The target was an NYN domain-containing protein from Vibrio.

Target sequence: MDSTLNFAVLVDGENAQPSKYQDILREVSQKGNIASKWVYADWTNPTHKSWKDIMLETSSAPKQQFHHCKDAADHALIMDAIELICTSDKINAMCIVSSDGGFAGLAQRN

Starting minibinder sequence: PPSIEQTVLAAASQPGYRTEAVRRRRGGNVFLLLRFRPDPDFDREQAARARRAFLENLALFAAGGVVERDPDGRFRVVPADEFRFRQ

Modelled complex:
Amino acid sequence: MDSTLNFAVLVDGENAQPSKYQDILREVSQKGNIASKWVYADWTNPTHKSWKDIMLETSSAPKQQFHHCKDAADHALIMDAIELICTSDKINAMCIVSSDGGFAGLAQRN
Amino acid sequence: PPSIEQTVLAAASQPGYRTEAVRRRRGGNVFLLLRFRPDPDFDREQAARARRAFLENLALFAAGGVVERDPDGRFRVVPADEFRFRQ
Repeated sequence: MDSTLNFAVLVDGENAQPSKYQDILREVSQKGNIASKWVYADWTNPTHKSWKDIMLETSSAPKQQFHHCKDAADHALIMDAIELICTSDKINAMCIVSSDGGFAGLAQRN
Repeated sequence: PPSIEQTVLAAASQPGYRTEAVRRRRGGNVFLLLRFRPDPDFDREQAARARRAFLENLALFAAGGVVERDPDGRFRVVPADEFRFRQ
């Protein structure tokens, strides 16, 4: 039985706030190893400037997503989460970060 | 319409996996912690079948399918035009 947790951290950068993100990472790192830290946003939008410093400090990677896709939900975070659950041999845990509003409507915004 | 939480939990709760989830809050952030592992009661062939079912659910989700909870308590993704019987 494998007792070591290997986390993928997937952050909804459109809804999550950079404040307290390092506290979330600290909590996750107490539970297991963090294999990846991805922050999803439309990085062509300059309003996400506050995430830039935090991603550098935490070695988190930017992942591009586009909010304007209609009908077929092309939400990069959701697709990556499902792919990791279904295909990864090394990832056995996940931390998804957003907000109350983000969790309530993120998957169905067209 | 399913939330991120419902969609990920459906994908993670397929046969062949044991899944635990907890929701936490830090300031204005909400985060979901998931642990998922292969069910030790499934052999390799059963695990392969369960993984293929996950991939089929991914295809349905990408095509606009909806998350449904079956009578056994498992989550699955169904085409939107079949969803009406769950509600």

All structures, and the effect of every sequence change, were predicted by a model rather than measured.

The first variant, A11->W with R35->L, ranked about level with the starting design, which remained the reference. In the binder's first helix, W11 lay against target I82 as the alanine had. On its second strand, L35 kept the arginine's contact with target L5. Both positions therefore appeared to tolerate a different side chain without finding new partners.

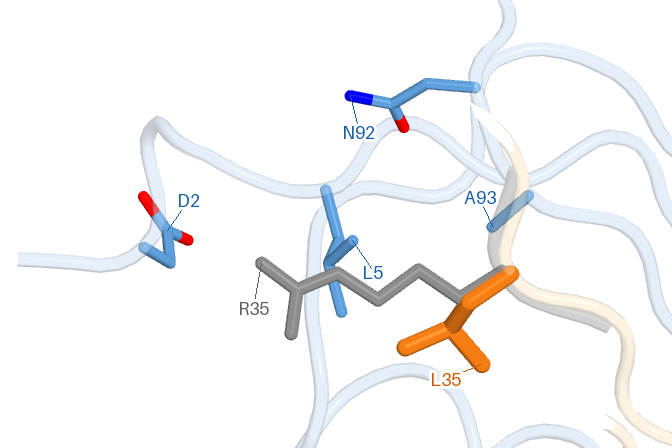
R35->L beside target D2, L5, N92 and A93, with the old side chain in gray, the new one in orange and target residues in blue. Throughout, dashed lines are the polar contacts of just the one model drawn; a bond that most other predictions lack is treated as absent in the text.

P1->Q and N29->F together ranked worse, and neither was kept. Binder P1 had touched target Q108. N29, on the second strand, had sat among target A16, Q17, I24 and V97 and hydrogen-bonded to the backbone of Q17 and S19. A phenyl ring cannot make those bonds, which may explain the decline, but the model could not place this variant reliably, so its contacts were unknown.

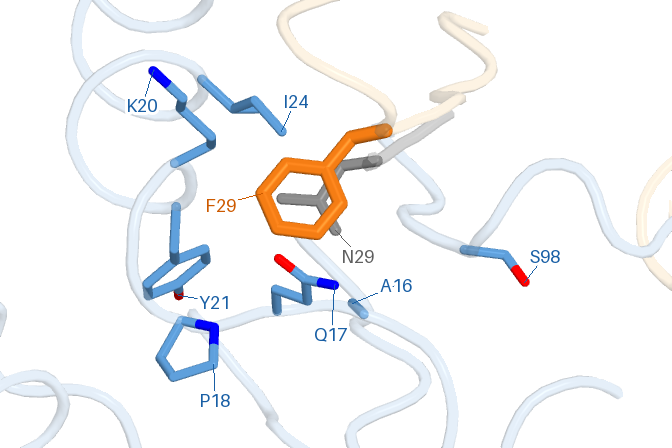
N29->F with target A16, Q17, P18, K20, Y21, I24 and S98.

The next variant carried R25->Y and L32->K and was far less likely to bind, by the model. In the reference, binder R25 formed a salt bridge with target D100, while L32 paired its backbone with target I96 and rested its side chain on F103. No dependable complex emerged for the variant. Removing a charge pair and putting lysine on a hydrophobic surface were both plausible causes.

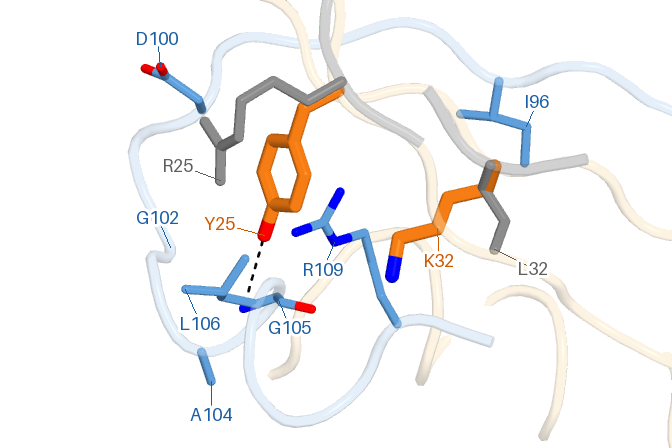
L32->K and R25->Y with target I96, D100, G102, A104, G105, L106 and R109.

Combining A12->G with N29->F gave a much worse ranking, again with an uncertain binding geometry. Binder A12 had contacted target I85 from the first helix, and glycine both removes that methyl group and tends to destabilize helices. N29->F had now appeared in two poorer variants, suggesting that the target's Q17 loop suited a small hydrogen-bonding residue, although this mutation was never tested alone.

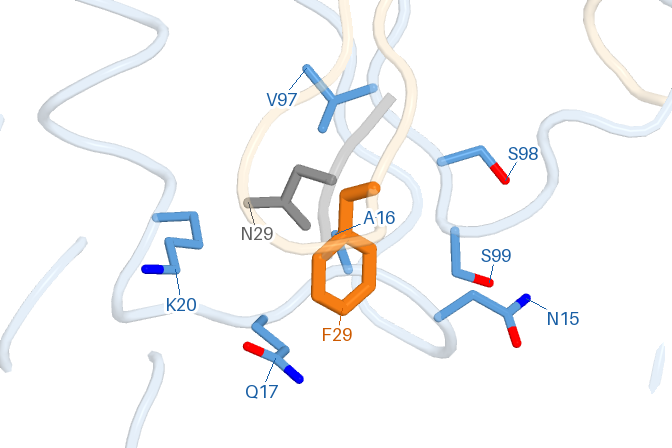
N29->F with target N15, A16, Q17, K20, V97, S98 and S99.

P15->V with L58->V was expected to enhance affinity greatly, and this variant became the reference. Binder P15, in the first helix, had made no consistent contact, whereas V15 reached target I82 and C86. In the second helix, L58 had lain against target I82, and the smaller V58 only grazed M79 and E83. Binder T7, Y17 and F54 gained contacts with target I78, I85 and I82, respectively, while A12 left I85 and F61 left I78. Replacing a proline and shortening a leucine may have let the helices settle better on this largely hydrophobic face, though the two effects could not be separated.

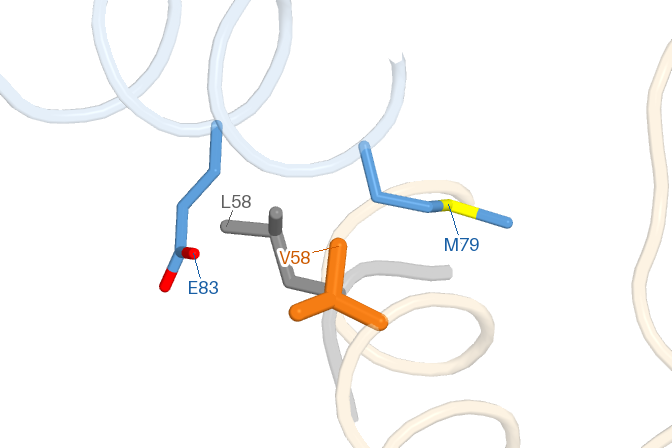
L58->V near target M79 and E83, with the old binder superimposed on the new pose.

With L34->K and F36->Y, both on the second strand, the design ranked far worse. Binder L34 and F36 had paired through their backbones with target M94 and N92, extending the target's sheet. Their side chains had covered a patch that included target I85, A93, M94 and I96. In the variant the binder shifted and both pairings disappeared: K34 only brushed target L5 and N92, and Y36 had no lasting partner. The patch probably accommodated the added charge, the added hydroxyl or both poorly.

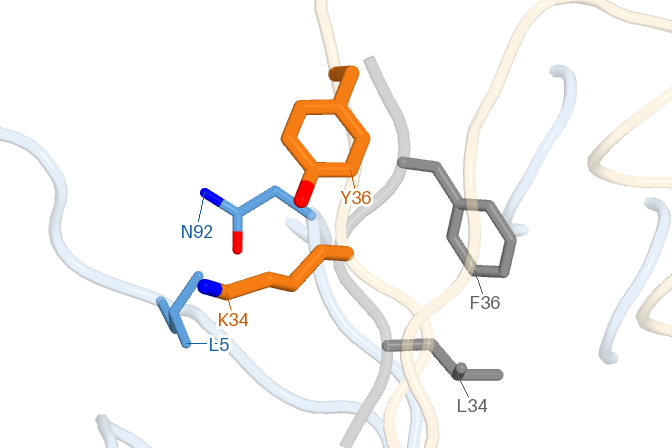
L34->K and F36->Y with target L5 and N92, the old binder overlaid on the new pose.

E5->R and F31->W produced a variant that ranked better and replaced the reference. Binder E5, in the first helix, had scarcely reached target F103, whereas R5 lay against it, a setting that can suit arginine's long chain and flat, charged tip. On the second strand, W31 met the same target residues as the phenylalanine: I24, E27, C95 and V97. Binder R26 lost its contact with target I24 and its salt bridge to E27, and I4 lost I78. The closer contact with F103 was a possible, unconfirmed source of the gain.

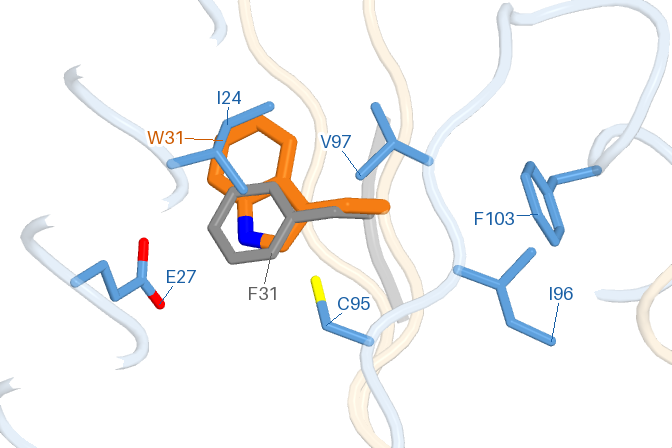
F31->W among target I24, E27, C95, I96, V97 and F103.

The following variant paired the reversion W31->F with F54->H and was more likely to bind, by the model. It was adopted as the reference, retaining V15, V58 and R5. Binder F31 kept the same partners as the tryptophan, and R26 regained target I24. In the second helix, F54 had contacted target M79 and I82, whereas H54 contacted I82 and C86. Binder I4 and A12 recovered target I78 and I85, although V15 lost its contacts with I82 and C86. A smaller, more polar ring may have fitted better near the end of the target helix, but the reversion could also have contributed.

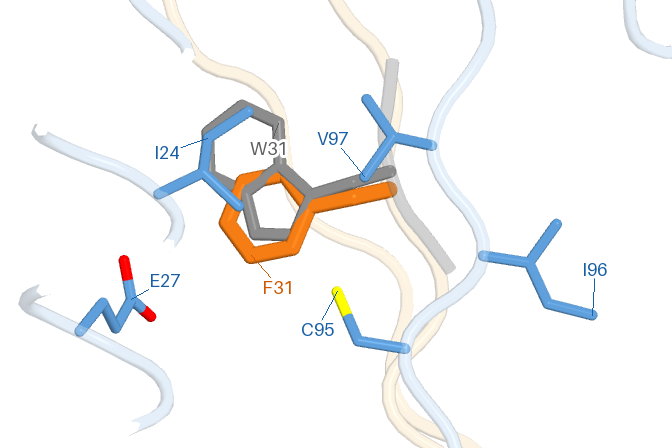
W31->F among target I24, E27, C95, I96 and V97.

V58->K with R69->H was expected to reduce affinity, and the reference stood. Binder V58 had touched target E83, and K58 formed salt bridges with both D80 and E83 while contacting M79. On the third strand, H69 hydrogen-bonded to target H75, which the arginine had hardly reached. Against these gains, binder V8, A12 and H54 lost target I96, I85 and C86, respectively. The new polar bonds may not have repaid the cost of shedding water and rearranging the neighboring contacts.

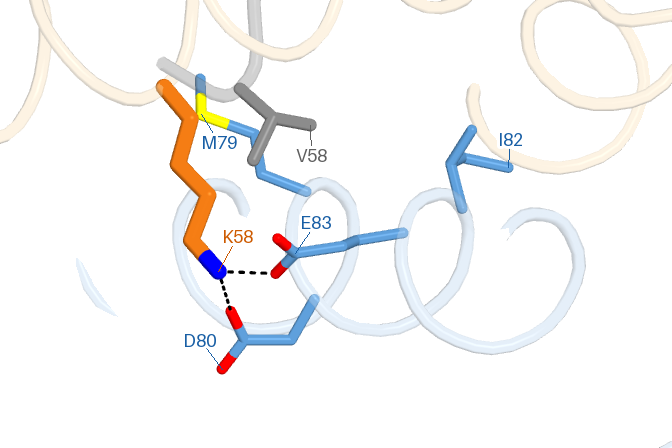
V58->K beside target M79, D80, I82 and E83.

A variant bearing R24->V and H54->F also ranked worse. Binder R24, on the first strand, had formed a salt bridge with target E27, and the valine found no regular partner. F54 exchanged the histidine's contact with target C86 for one with M79. The result was consistent with a useful charge pair at position 24, a preference for histidine at 54, or both.

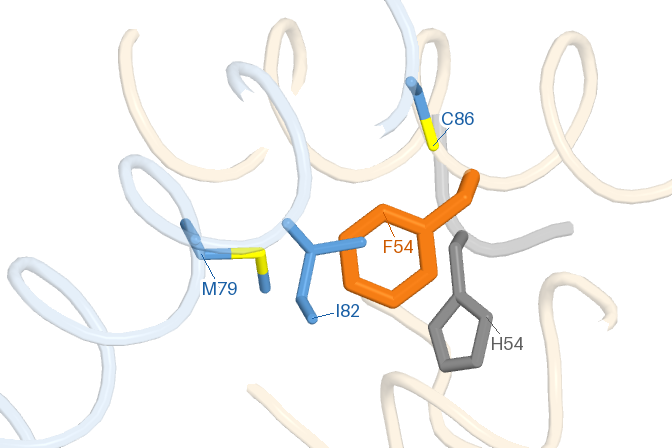
H54->F beside target M79, I82 and C86.

For R24->A with F31->E, the model predicted a large reduction in affinity. Binder A24 could not bridge to target E27. E31 kept the phenylalanine's contact with target I24, gave up C95 and V97, and placed its negative charge close to E27. The salt bridges from binder R23 and R25 to target D100 also vanished. The acidic E27 had thus lost a positive partner and acquired a like-charged neighbor, which, together with the missing aromatic ring, probably accounted for the drop.

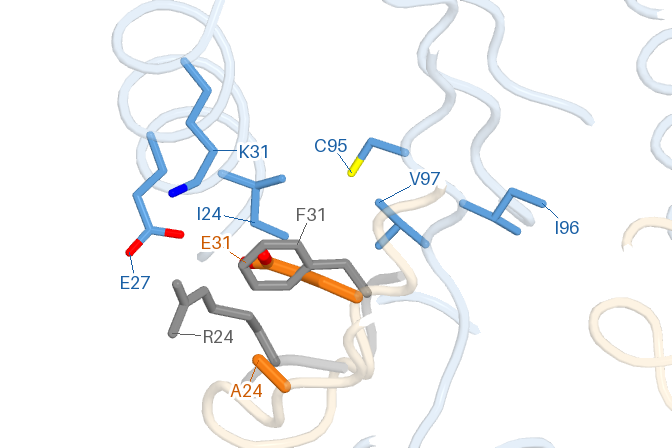
F31->E and R24->A with target I24, E27, K31, C95, I96 and V97.

L34->I and L55->Y ranked far below the reference. Binder I34 preserved the backbone pairing with target M94 but lost the leucine's side-chain contact with it. In the second helix, L55 had touched target C86 and T87, and Y55 retained only T87. Leucine's shape may have suited both sites, although these modest contact changes did not fully explain so large a decline.

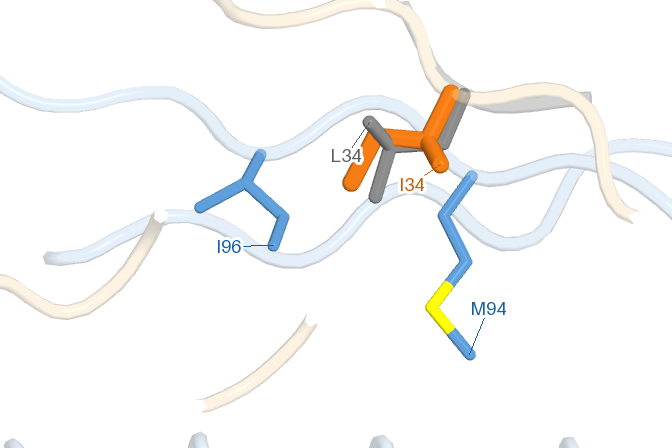
L34->I next to target M94 and I96.

Introducing A11->G and R35->W left the design less likely to bind, by the model. Binder G11 made only marginal contact with target I82, while W35 stayed against target L5 as the arginine had. Binder I4 and A12 lost target I96 and I85, and R51 lost its hydrogen bond to the backbone of target C86. Since the earlier variant with W11 and L35 had been neutral, position 11 may simply have needed a side chain to support the helix and cover I82. A penalty from the bulky W35 could not be excluded.

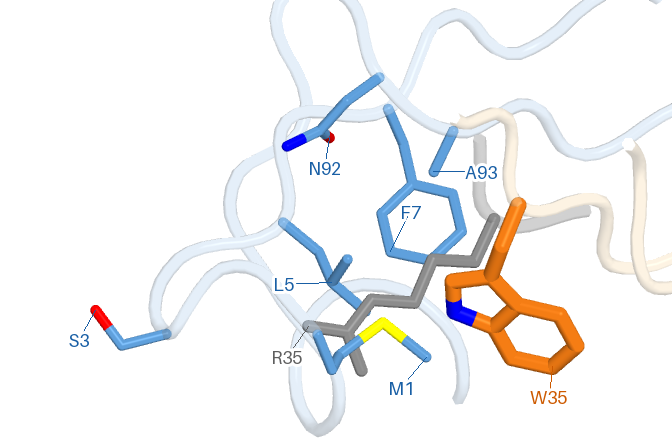
R35->W with target M1, S3, L5, F7, N92 and A93.

R26->Y combined with F61->S ranked much worse. On the first strand, binder Y26 contacted target K20, D23 and I24, where the arginine had contacted only I24. In the second helix, however, F61 had covered target H75, A76 and M79, and serine engaged none of them consistently. Uncovering that surface was the likelier cause, and the tyrosine's broader contact did not rescue the variant.

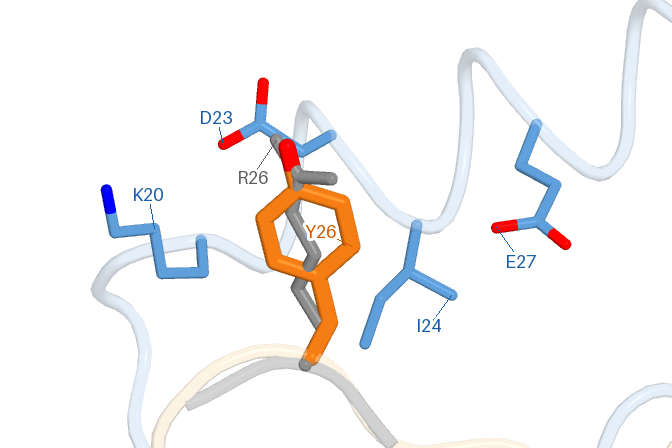
R26->Y with target K20, D23, I24 and E27.

Two acidic mutations in the second helix, R51->E and L55->D, were expected to reduce affinity sharply. Binder R51 had lain against target C86 and hydrogen-bonded to its backbone, and L55 had contacted C86 and T87. Neither replacement held on to the target, and the first helix also lost contacts with target D74, I78 and I96. The end of a helix presents backbone carbonyls that generally favor positive groups, and target E83 lay nearby, so carboxylates were probably ill suited here.

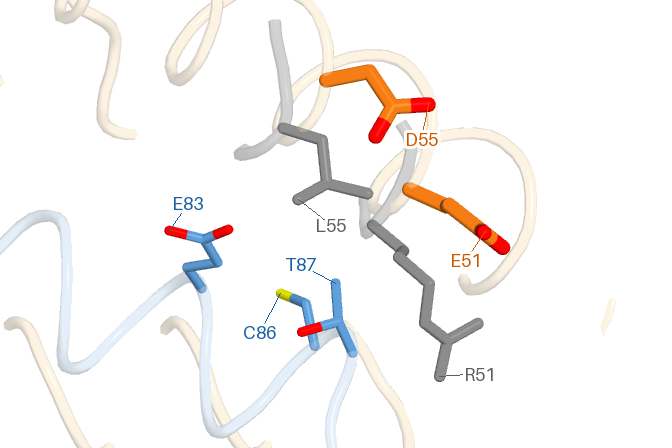
L55->D and R51->E near target E83, C86 and T87.

The pair L34->F and H54->F ranked worse. Binder F34 maintained the backbone pairing and side-chain contact with target M94 and additionally reached I96, but binder I4 and V8 both lost I96. The larger ring may have displaced the first helix from that residue. F54 touched target I82 without C86, making this the second poorer variant in which H54 was returned to phenylalanine.

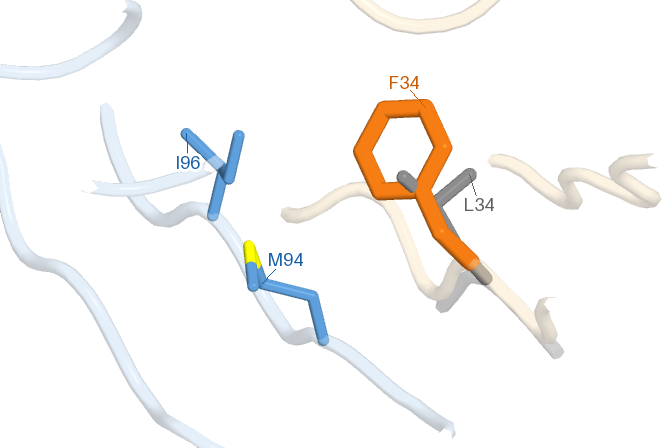
L34->F next to target M94 and I96.

Y17->V with L34->Y was much less likely to bind, by the model. Binder V17, on the first strand, still contacted target I85 as the tyrosine had. Y34 remained paired with target M94 and extended to I96, which binder V8 again lost. Crowding, or a hydroxyl in a nonpolar site, might have been responsible, as might the smaller residue at 17. The contacts alone did not explain the size of the effect.

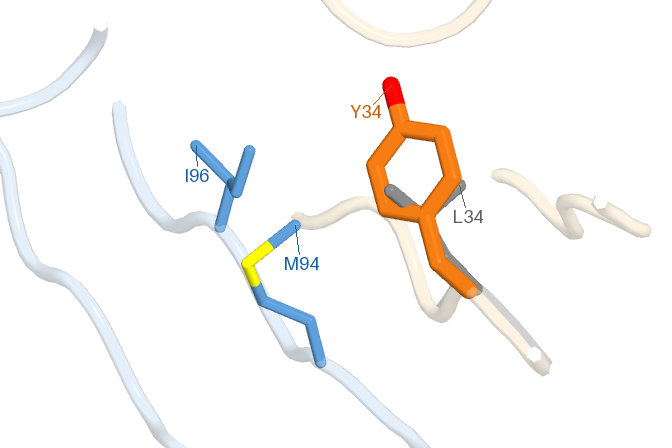
L34->Y next to target M94 and I96.

The best design was therefore the reference established by W31->F and F54->H. It differed from the start by E5->R, P15->V, F54->H and L58->V, ranked far better, and had a confidently predicted interface.

Final sequence: PPSIRQTVLAAASQVGYRTEAVRRRRGGNVFLLLRFRPDPDFDREQAARARRAHLENVALFAAGGVVERDPDGRFRVVPADEFRFRQ

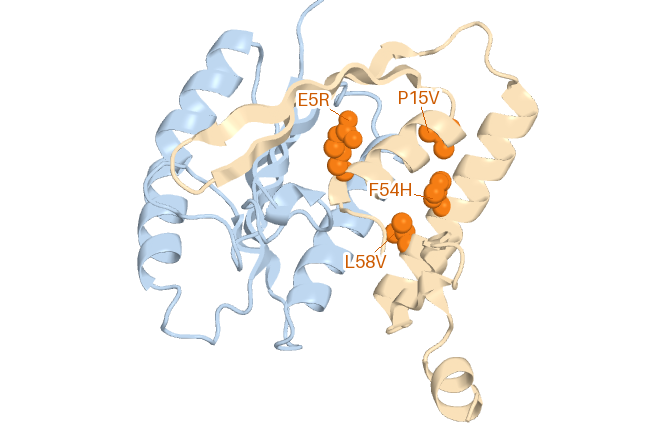
The final complex, with the target in pale blue, the binder in pale orange and side chains that differ from the start as orange spheres.

Overall, the predictions favored a binder whose second strand paired with the target backbone at N92, M94, I96 and S98, presenting hydrophobic side chains at binder V30, L32, L34 and F36 and an aromatic ring at 31. Leucine appeared best at 34, since every variant with lysine, isoleucine, phenylalanine or tyrosine there ranked worse. Polar support came from binder N29 at the target's Q17 loop, R24 opposite target E27, and R23 and R25 opposite target D100.

Along the target surface from H75 to T87, the model favored small residues at binder 12 and 58, valine over proline at 15, histidine at 54, leucine at 55, phenylalanine at 61 and arginine at 51. It disfavored variants with glycine in the first helix, a ring at 29, lysine on the hydrophobic side of the strand, or acidic residues facing target E27 or C86, and added salt bridges did not guarantee a better ranking. Because mutations were always made in pairs, these single-position preferences remained inferences.